# Editing a minibinder against Mytilus proteasome assembly chaperone 4-like

The target is proteasome assembly chaperone 4-like from Mytilus.

Target sequence: MATNDHEKEKSIGFQVHTFSEKLMDTQVFFQTILFDHGFFLWIGTSPAALGDLSLAMKTKYSQEPSTSTLFGTSDSPTTALAQRLAKKTSKQVFVGGNMNYNQLMLPLIEKRIGEEMKSHPGIYMQ

Starting binder sequence: REEIKRRLFEIYRRLATSGGDEISEEDQELGFMLLRTLKEAAAAGITWEEIIAAFERFAEEARQ

The two are predicted to dock like this:
């Protein structure tokens, strides 16, 4: 039964990983939900609407991650961020949130995500 | 409304316990199902906070 032993380690509990940072005079919150081969990262200023939603993931047939955008446009910052994170982690990455990403904000957000990934590699890289 | 949240949790559980060495075809299908179901949640006015709270409740029930 190796796989069936009711693997409690992977099936139990729901935990959201939260971090935040004040960026350009705005407090931005990040919340991550883990999957076995990916994660969902929600980015926002307050819990309200779901906001934009994008999925990106690498497949074994392509080096560039495929993306799917549910709300917004294909050139949405959420889509681009999901694609870059999926490329970096080789995981199934969902990015959502109610943040309006502009040219100045997006680099700061990515920098903060990068710092979190370095601090918690077991959560994001493995 | 509650059905949408339970369906989201079921999809989450399957993604969180999928196993294997890499992203499977099932993982990809579950990802698209998650997006579609999140669209239903948004149309119903369900917030991210509400989803998180619901997941916490459902996970507690599953431990019972």
């Amino acid at each position: 039964m190796a796989t069936n032993d009711h693997e409690k380690e992977k099936s139990i509990g729901f935990q959201v990983h939260t971090f935040s940072e004040k960026l350009m005079d705005t407090q931005v919150f990040f919340q991550t939900i883990l999957f076995d081969h990916g994660f969902f990262l929600w980015i926002g200023t307050s819990p309200a609407a779901l906001g934009d939603l994008s999925l990106a993931m690498k497949t074994k047939y392509s080096q560039e991650p495929s993306t799917s955008t549910l709300f917004g446009t294909s050139d949405s910052p959420t889509t681009a961020l999901a694609q870059r994170l999926a490329k970096k982690t080789s995981k199934q990455v969902f990015v959502g949130g109610n943040m309006n990403y502009n040219q100045l904000m997006l680099p700061l957000i990515e920098k903060r995500i990068g710092e979190e990934m370095k601090s918690h590699p077991g959560i994001y890289m493995q | 409304r509650e059905e949408i949240k339970r369906r989201l949790f079921e999809i989450y559980r399957r993604l969180a316990t999928s196993g294997g060495d890499e992203i499977s075809e099932e993982d990809q299908e579950l990802g698209f199902m998650l997006l579609r179901t999140l669209k239903e949640a948004a149309a119903a006015g369900i917030t991210w906070e509400e989803i998180i709270a619901a997941f916490e409740r459902f996970a507690e029930e599953a431990r019972q």

All structures and binding outcomes here are computed predictions, not assay results.

## Round 1

W48F and I52M alter binder helix 3. W48 hydrogen-bonds to target Q31 and rests against I33, F40, W42 and L50, while binder I52 touches target F14 and I33.

Predicted affinity is about unchanged, and the starting design remains the incumbent. F48 keeps the packing without the Q31 hydrogen bond, and M52 trades target F14 for V16. Aromatic bulk may matter more at position 48 than that bond.

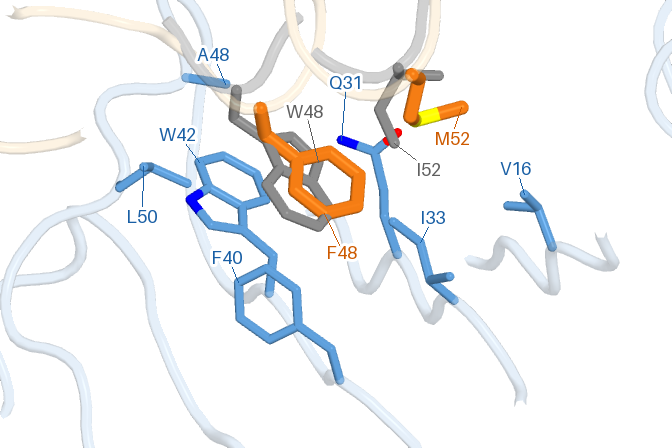
W48F and I52M near target V16, Q31, I33, F40 and W42, with old side chains gray, new ones orange and target residues blue. Only one of the repeated predictions is pictured each time, with dashes for its possible hydrogen bonds; the text goes by what most predictions agree on, which may be fewer bonds.

## Round 2

E29R and L34F in helix 2 accompany I52L. E29 has no persistent target contact, L34 touches target F94, and I52 meets target F14 and I33.

The predicted effect is positive, and all three edits enter the incumbent. F34 reaches target F35 as well as F94, L52 lies against V16 and I33, and R29 stays off the interface. A ring bridging two target phenylalanines plausibly helps, though no edit is isolated.

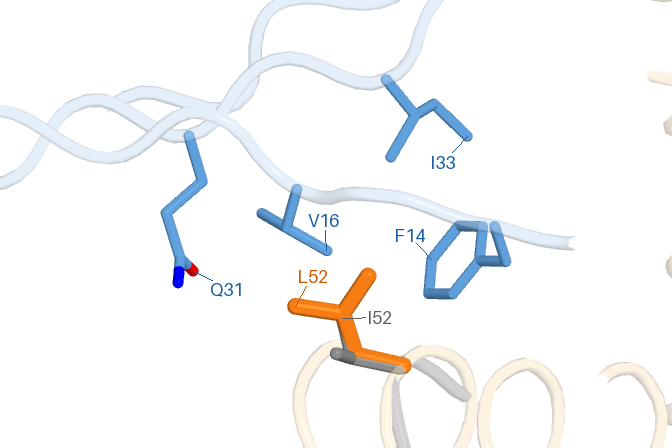
I52L beside target F14, V16, Q31 and I33.

## Round 3

The edits are D27E, L52M and F55V. Binder D27 in helix 2 has a backbone hydrogen bond to target Q92, L52 touches target V16 and I33, and F55 in helix 3 contacts target F14.

The modelled interaction gets much weaker, and the edits are dropped. All those contacts persist, and E27 adds a hydrogen bond to target H37. The contacts offer no clear explanation, although valine may cover target F14 less fully than a ring.

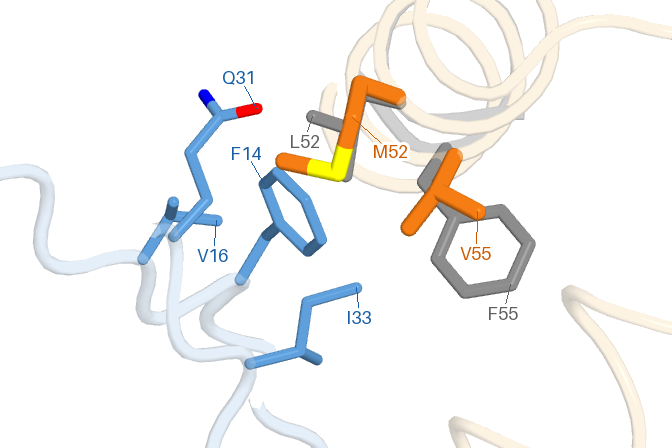
L52M and F55V near target F14, V16 and I33.

## Round 4

This round combines Y12I, G20S and R63L. Y12 in helix 1 touches target F14, I33 and F35 and hydrogen-bonds to the G13 backbone. Loop residue G20 has a backbone hydrogen bond to target H37, and R63 in helix 3 meets target I12.

Predicted affinity decreases sharply, so the incumbent stands. No reliable binding arrangement emerges. Losing the tyrosine ring or the glycine's flexibility could be responsible.

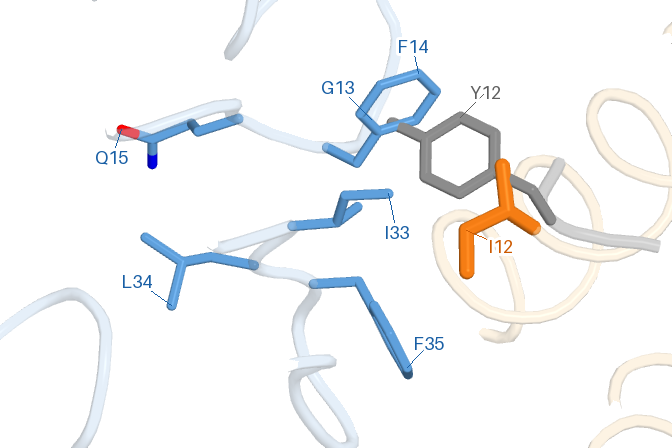
Y12I near target G13, F14, I33 and F35.

## Round 5

D21L, A41E and A59R replace peripheral residues. D21 in the loop grazes target H37, A41 in helix 2 grazes target L50, and A59 in helix 3 lies close to target G13 and F14.

The predicted effect is strongly negative, and nothing is retained. The model cannot place this binder with confidence. Large charged side chains may fit poorly where alanines approach nonpolar surface.

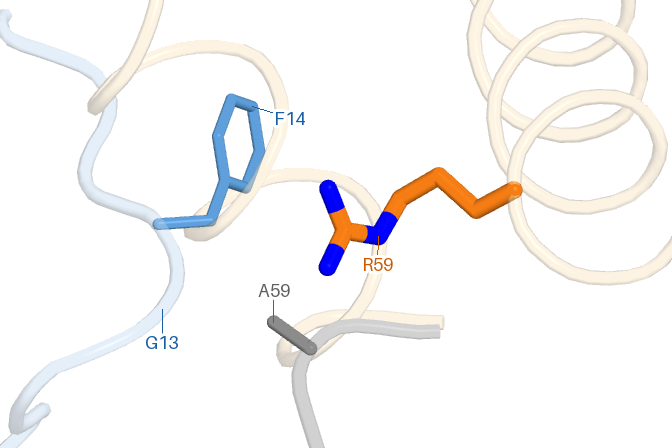
A59R near target G13 and F14, overlaid on the incumbent's pose.

## Round 6

L38Q is paired with E49K. L38 in helix 2 sits against target F40 and L53, and E49 in helix 3 touches target A48.

The modelled interaction gets weaker, and both edits are discarded. Q38 keeps the same neighbours, while K49 only brushes target A48. A polar amide probably suits the hydrophobic patch less well than leucine, though E49K may contribute.

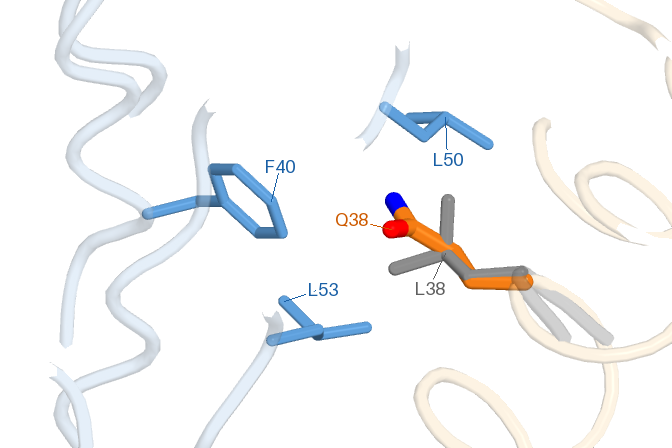
L38Q beside target F40, L50 and L53.

## Round 7

T17S and L52I are conservative edits. T17 in helix 1 lightly touches target D36, and L52 contacts target V16 and I33.

Predicted affinity holds roughly level, leaving the incumbent in place. S17 stays marginal, and I52 adds target F14. Either isomer seems to serve at position 52, suggesting that the round 2 gain came from the other edits.

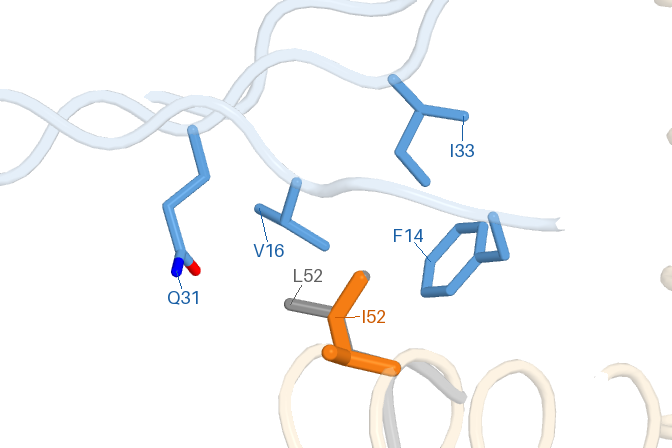
L52I among target F14, V16, Q31 and I33.

## Round 8

The edits are L15E and E56K. L15 in helix 1 lies against target F35 and shares a backbone hydrogen bond with D36. E56 in helix 3 touches target F14.

The predicted effect is negative, and neither edit is kept. Both new residues preserve these contacts, but E15 puts a carboxylate beside an aromatic ring and near acidic target D36, a likely cost.

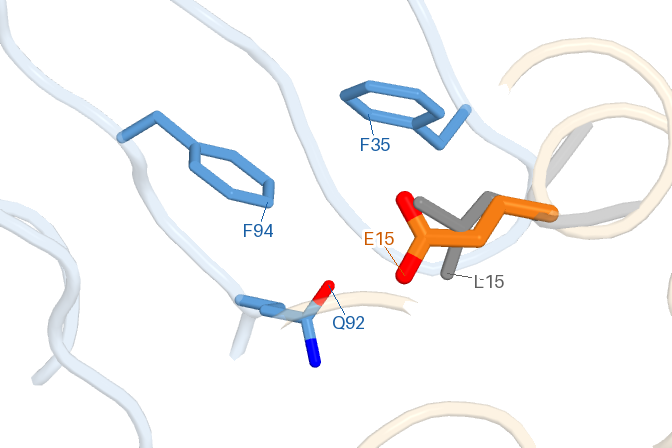
L15E near target F35, Q92 and F94.

## Round 9

E50D and E56R both lie in helix 3. E50 has no lasting target contact, whereas E56 touches target F14.

Predicted affinity increases, and both edits join the incumbent. D50 remains off the interface, and R56 still meets target F14. Arginine's flat, charged end can stack on an aromatic ring, which might help, but the contacts are unchanged and the credit cannot be divided.

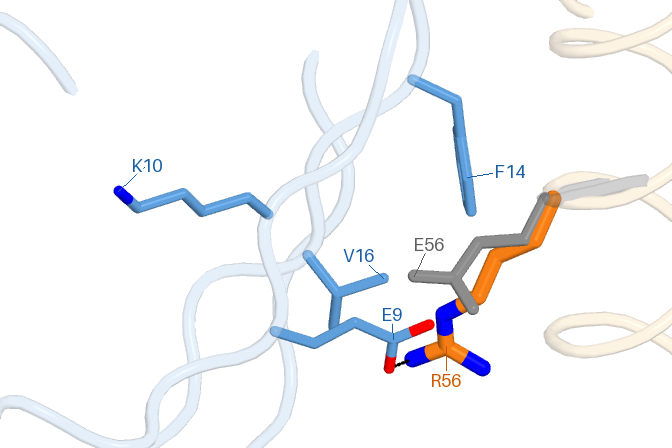
E56R near target E9, K10, F14 and V16.

## Round 10

D21E, K39E and E49A are tested together. D21 grazes target H37, K39 in helix 2 contacts target F71, and E49 touches target A48.

The predicted effect is about neutral, so the incumbent stays. E21 still grazes target H37, E39 leaves F71 and skims L53, and A49 has no stable contact. These edge contacts appear dispensable.

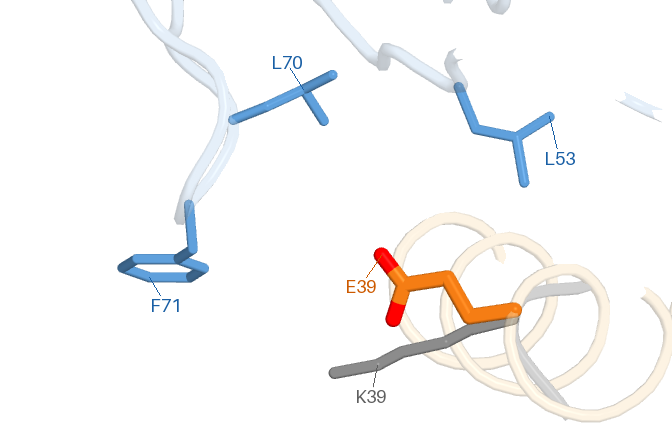
K39E near target L53, L70 and F71.

## Round 11

K39E and E49A return without D21E, replacing the side chains that touch target F71 and A48.

The modelled interaction is again about as strong as the incumbent's, and the edits are not adopted. E39 skims target L53, and A49 brushes A48. Comparison with round 10 suggests that D21E has little influence.

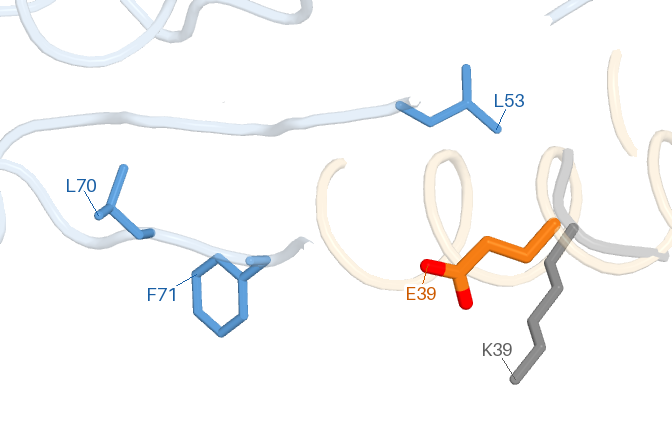
K39E with target L53, L70 and F71.

## Round 12

G20Q and I23V alter the loop between helices 1 and 2. G20 has its backbone bond to target H37, and I23 touches target M57, K91 and Q92.

Predicted affinity decreases, and the incumbent is retained. Q20 keeps the bond, but neighbouring G19 loses its own to H37, and the shorter V23 no longer reaches target M57. Altered loop geometry and reduced packing are both plausible causes.

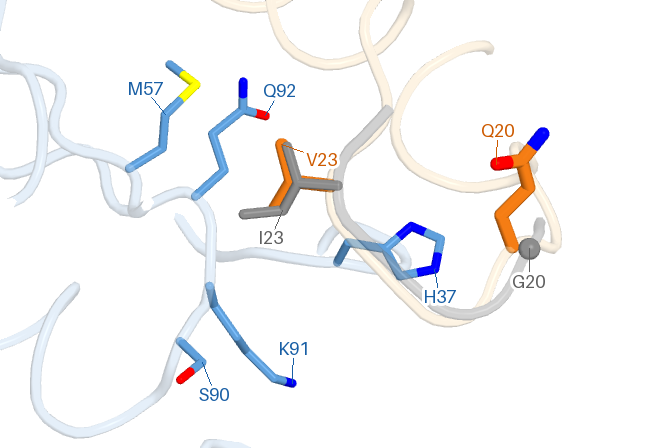
G20Q and I23V near target H37, M57, K91 and Q92.

## Round 13

D21N accompanies L52F. D21 grazes target H37, and in this incumbent L52 contacts target F14 and V16.

The predicted effect is large and negative, so both edits are dropped. N21 stays marginal. F52 shifts to target Q31 and I33, and binder W48 loses its packing against Q31, suggesting that the new ring crowds the tryptophan.

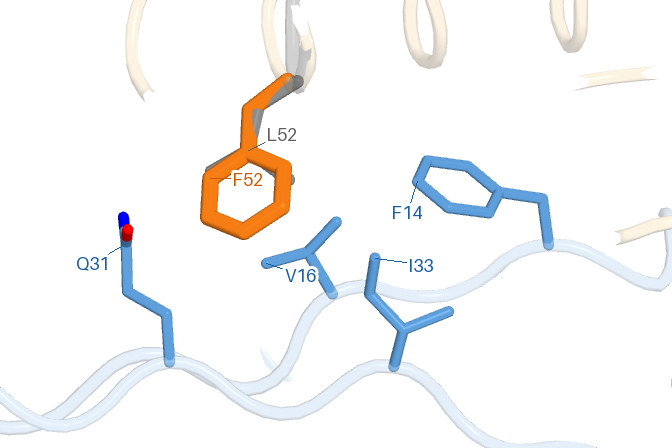
L52F among target F14, V16, Q31 and I33.

## Round 14

D21E and K39E are tried without E49A. The original residues graze target H37 and contact target F71, respectively.

Predicted affinity hardly moves, and the incumbent stands. E21 remains peripheral, while E39 touches target L70 and F71. With rounds 10 and 11, this suggests that position 39 accepts either charge.

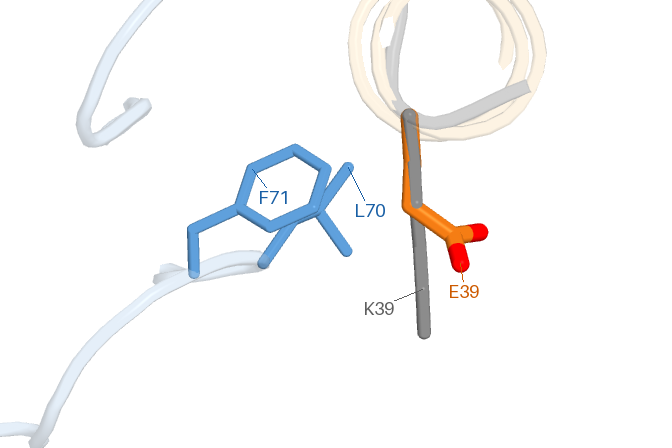
K39E beside target L70 and F71.

## Round 15

The edits are L15Y, A16G and L35F. L15 contacts target F35 and D36, and A16 in helix 1 grazes target L34, F35 and D36. L35 in helix 2 sits against target L53, S54, L70 and F94.

The modelled interaction gets far weaker, and no edit is kept. Y15 gains a hydrogen bond to target Q92, binder F35 additionally reaches target L55, S68 and T69, and G16 grazes only D36. However, binder S18 and E22 lose backbone bonds to target D36 and H37. The larger rings may displace the loop, and glycine may loosen helix 1.

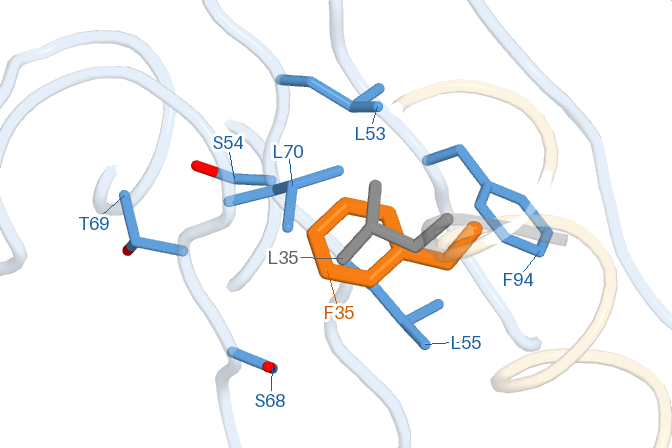
L35F among target L53, S54, L55, L70 and F94.

## Round 16

A16P is combined with E25K. A16 lightly touches target L34, F35 and D36, while E25 in helix 2 has no consistent target contact.

Predicted affinity decreases steeply, leaving the incumbent unchanged. The variant's placement is uncertain. Proline lacks the backbone hydrogen a helix needs and may distort helix 1 beside the target-binding loop.

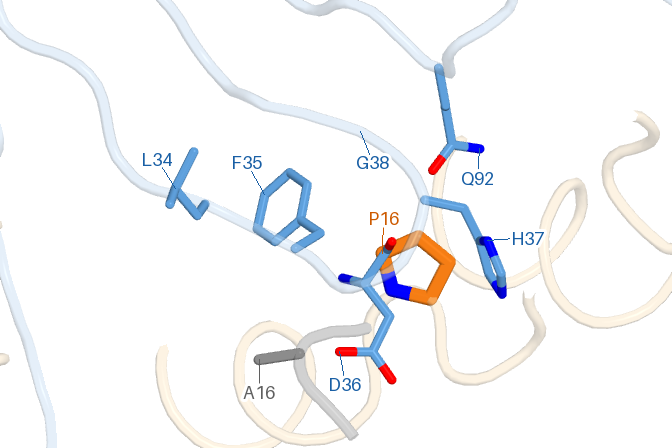
A16P near target L34, F35, D36 and H37, overlaid on the incumbent's pose.

## Round 17

This round makes Y12V, K39Y and A42V. Y12 contacts target F14 and F35, K39 touches target F71, and A42 in helix 2 meets target L50.

The predicted effect is heavily negative, and the edits are discarded. No dependable complex is modelled. As in round 4, a smaller branched residue replaces Y12, which suggests that its ring matters, although added bulk at 39 or 42 could also interfere.

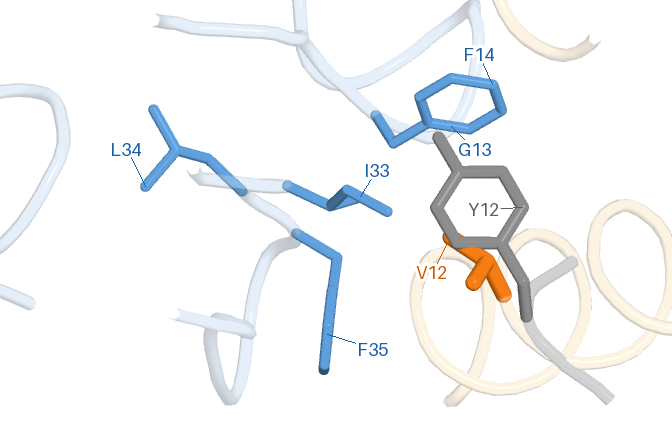
Y12V near target G13, F14, I33 and F35.

## Final design and target preferences

The best design is the round 9 incumbent, carrying E29R, L34F, E50D, I52L and E56R. It has a confidently modelled interface and higher predicted affinity than the start.

Final binder sequence: REEIKRRLFEIYRRLATSGGDEISEEDQRLGFMFLRTLKEAAAAGITWEDILAAFRRFAEEARQ

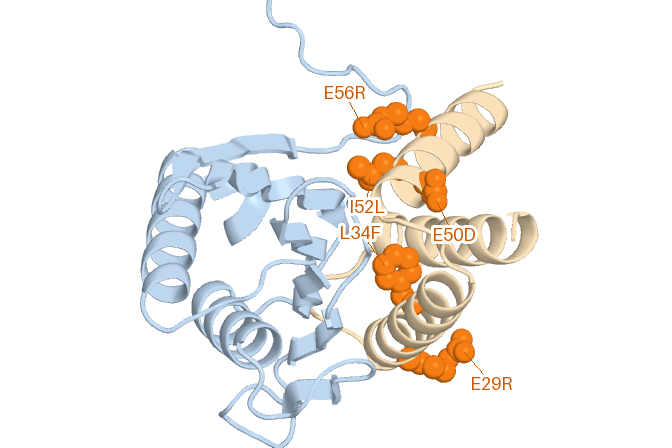
The final complex, with the target pale blue, the binder pale orange and side chains differing from the start as orange spheres.

The predictions favor aromatic binder residues at 12, 34 and 55 against target F14, F35 and F94, and at 48 against target I33, F40 and W42. They favor leucine at 15, 35 and 38, isoleucine at 23, a medium aliphatic residue at 52, and possibly arginine at 56. The glycine-containing loop is best left intact for its backbone bonds to target D36 and H37, while positions 21, 39 and 49 tolerate some change.

They disfavor polar residues at 15 and 38, smaller ones at 12 and 55, rings at 35 and 52, and glycine or proline at 16. Because edits came in groups, these position-level preferences are inferences.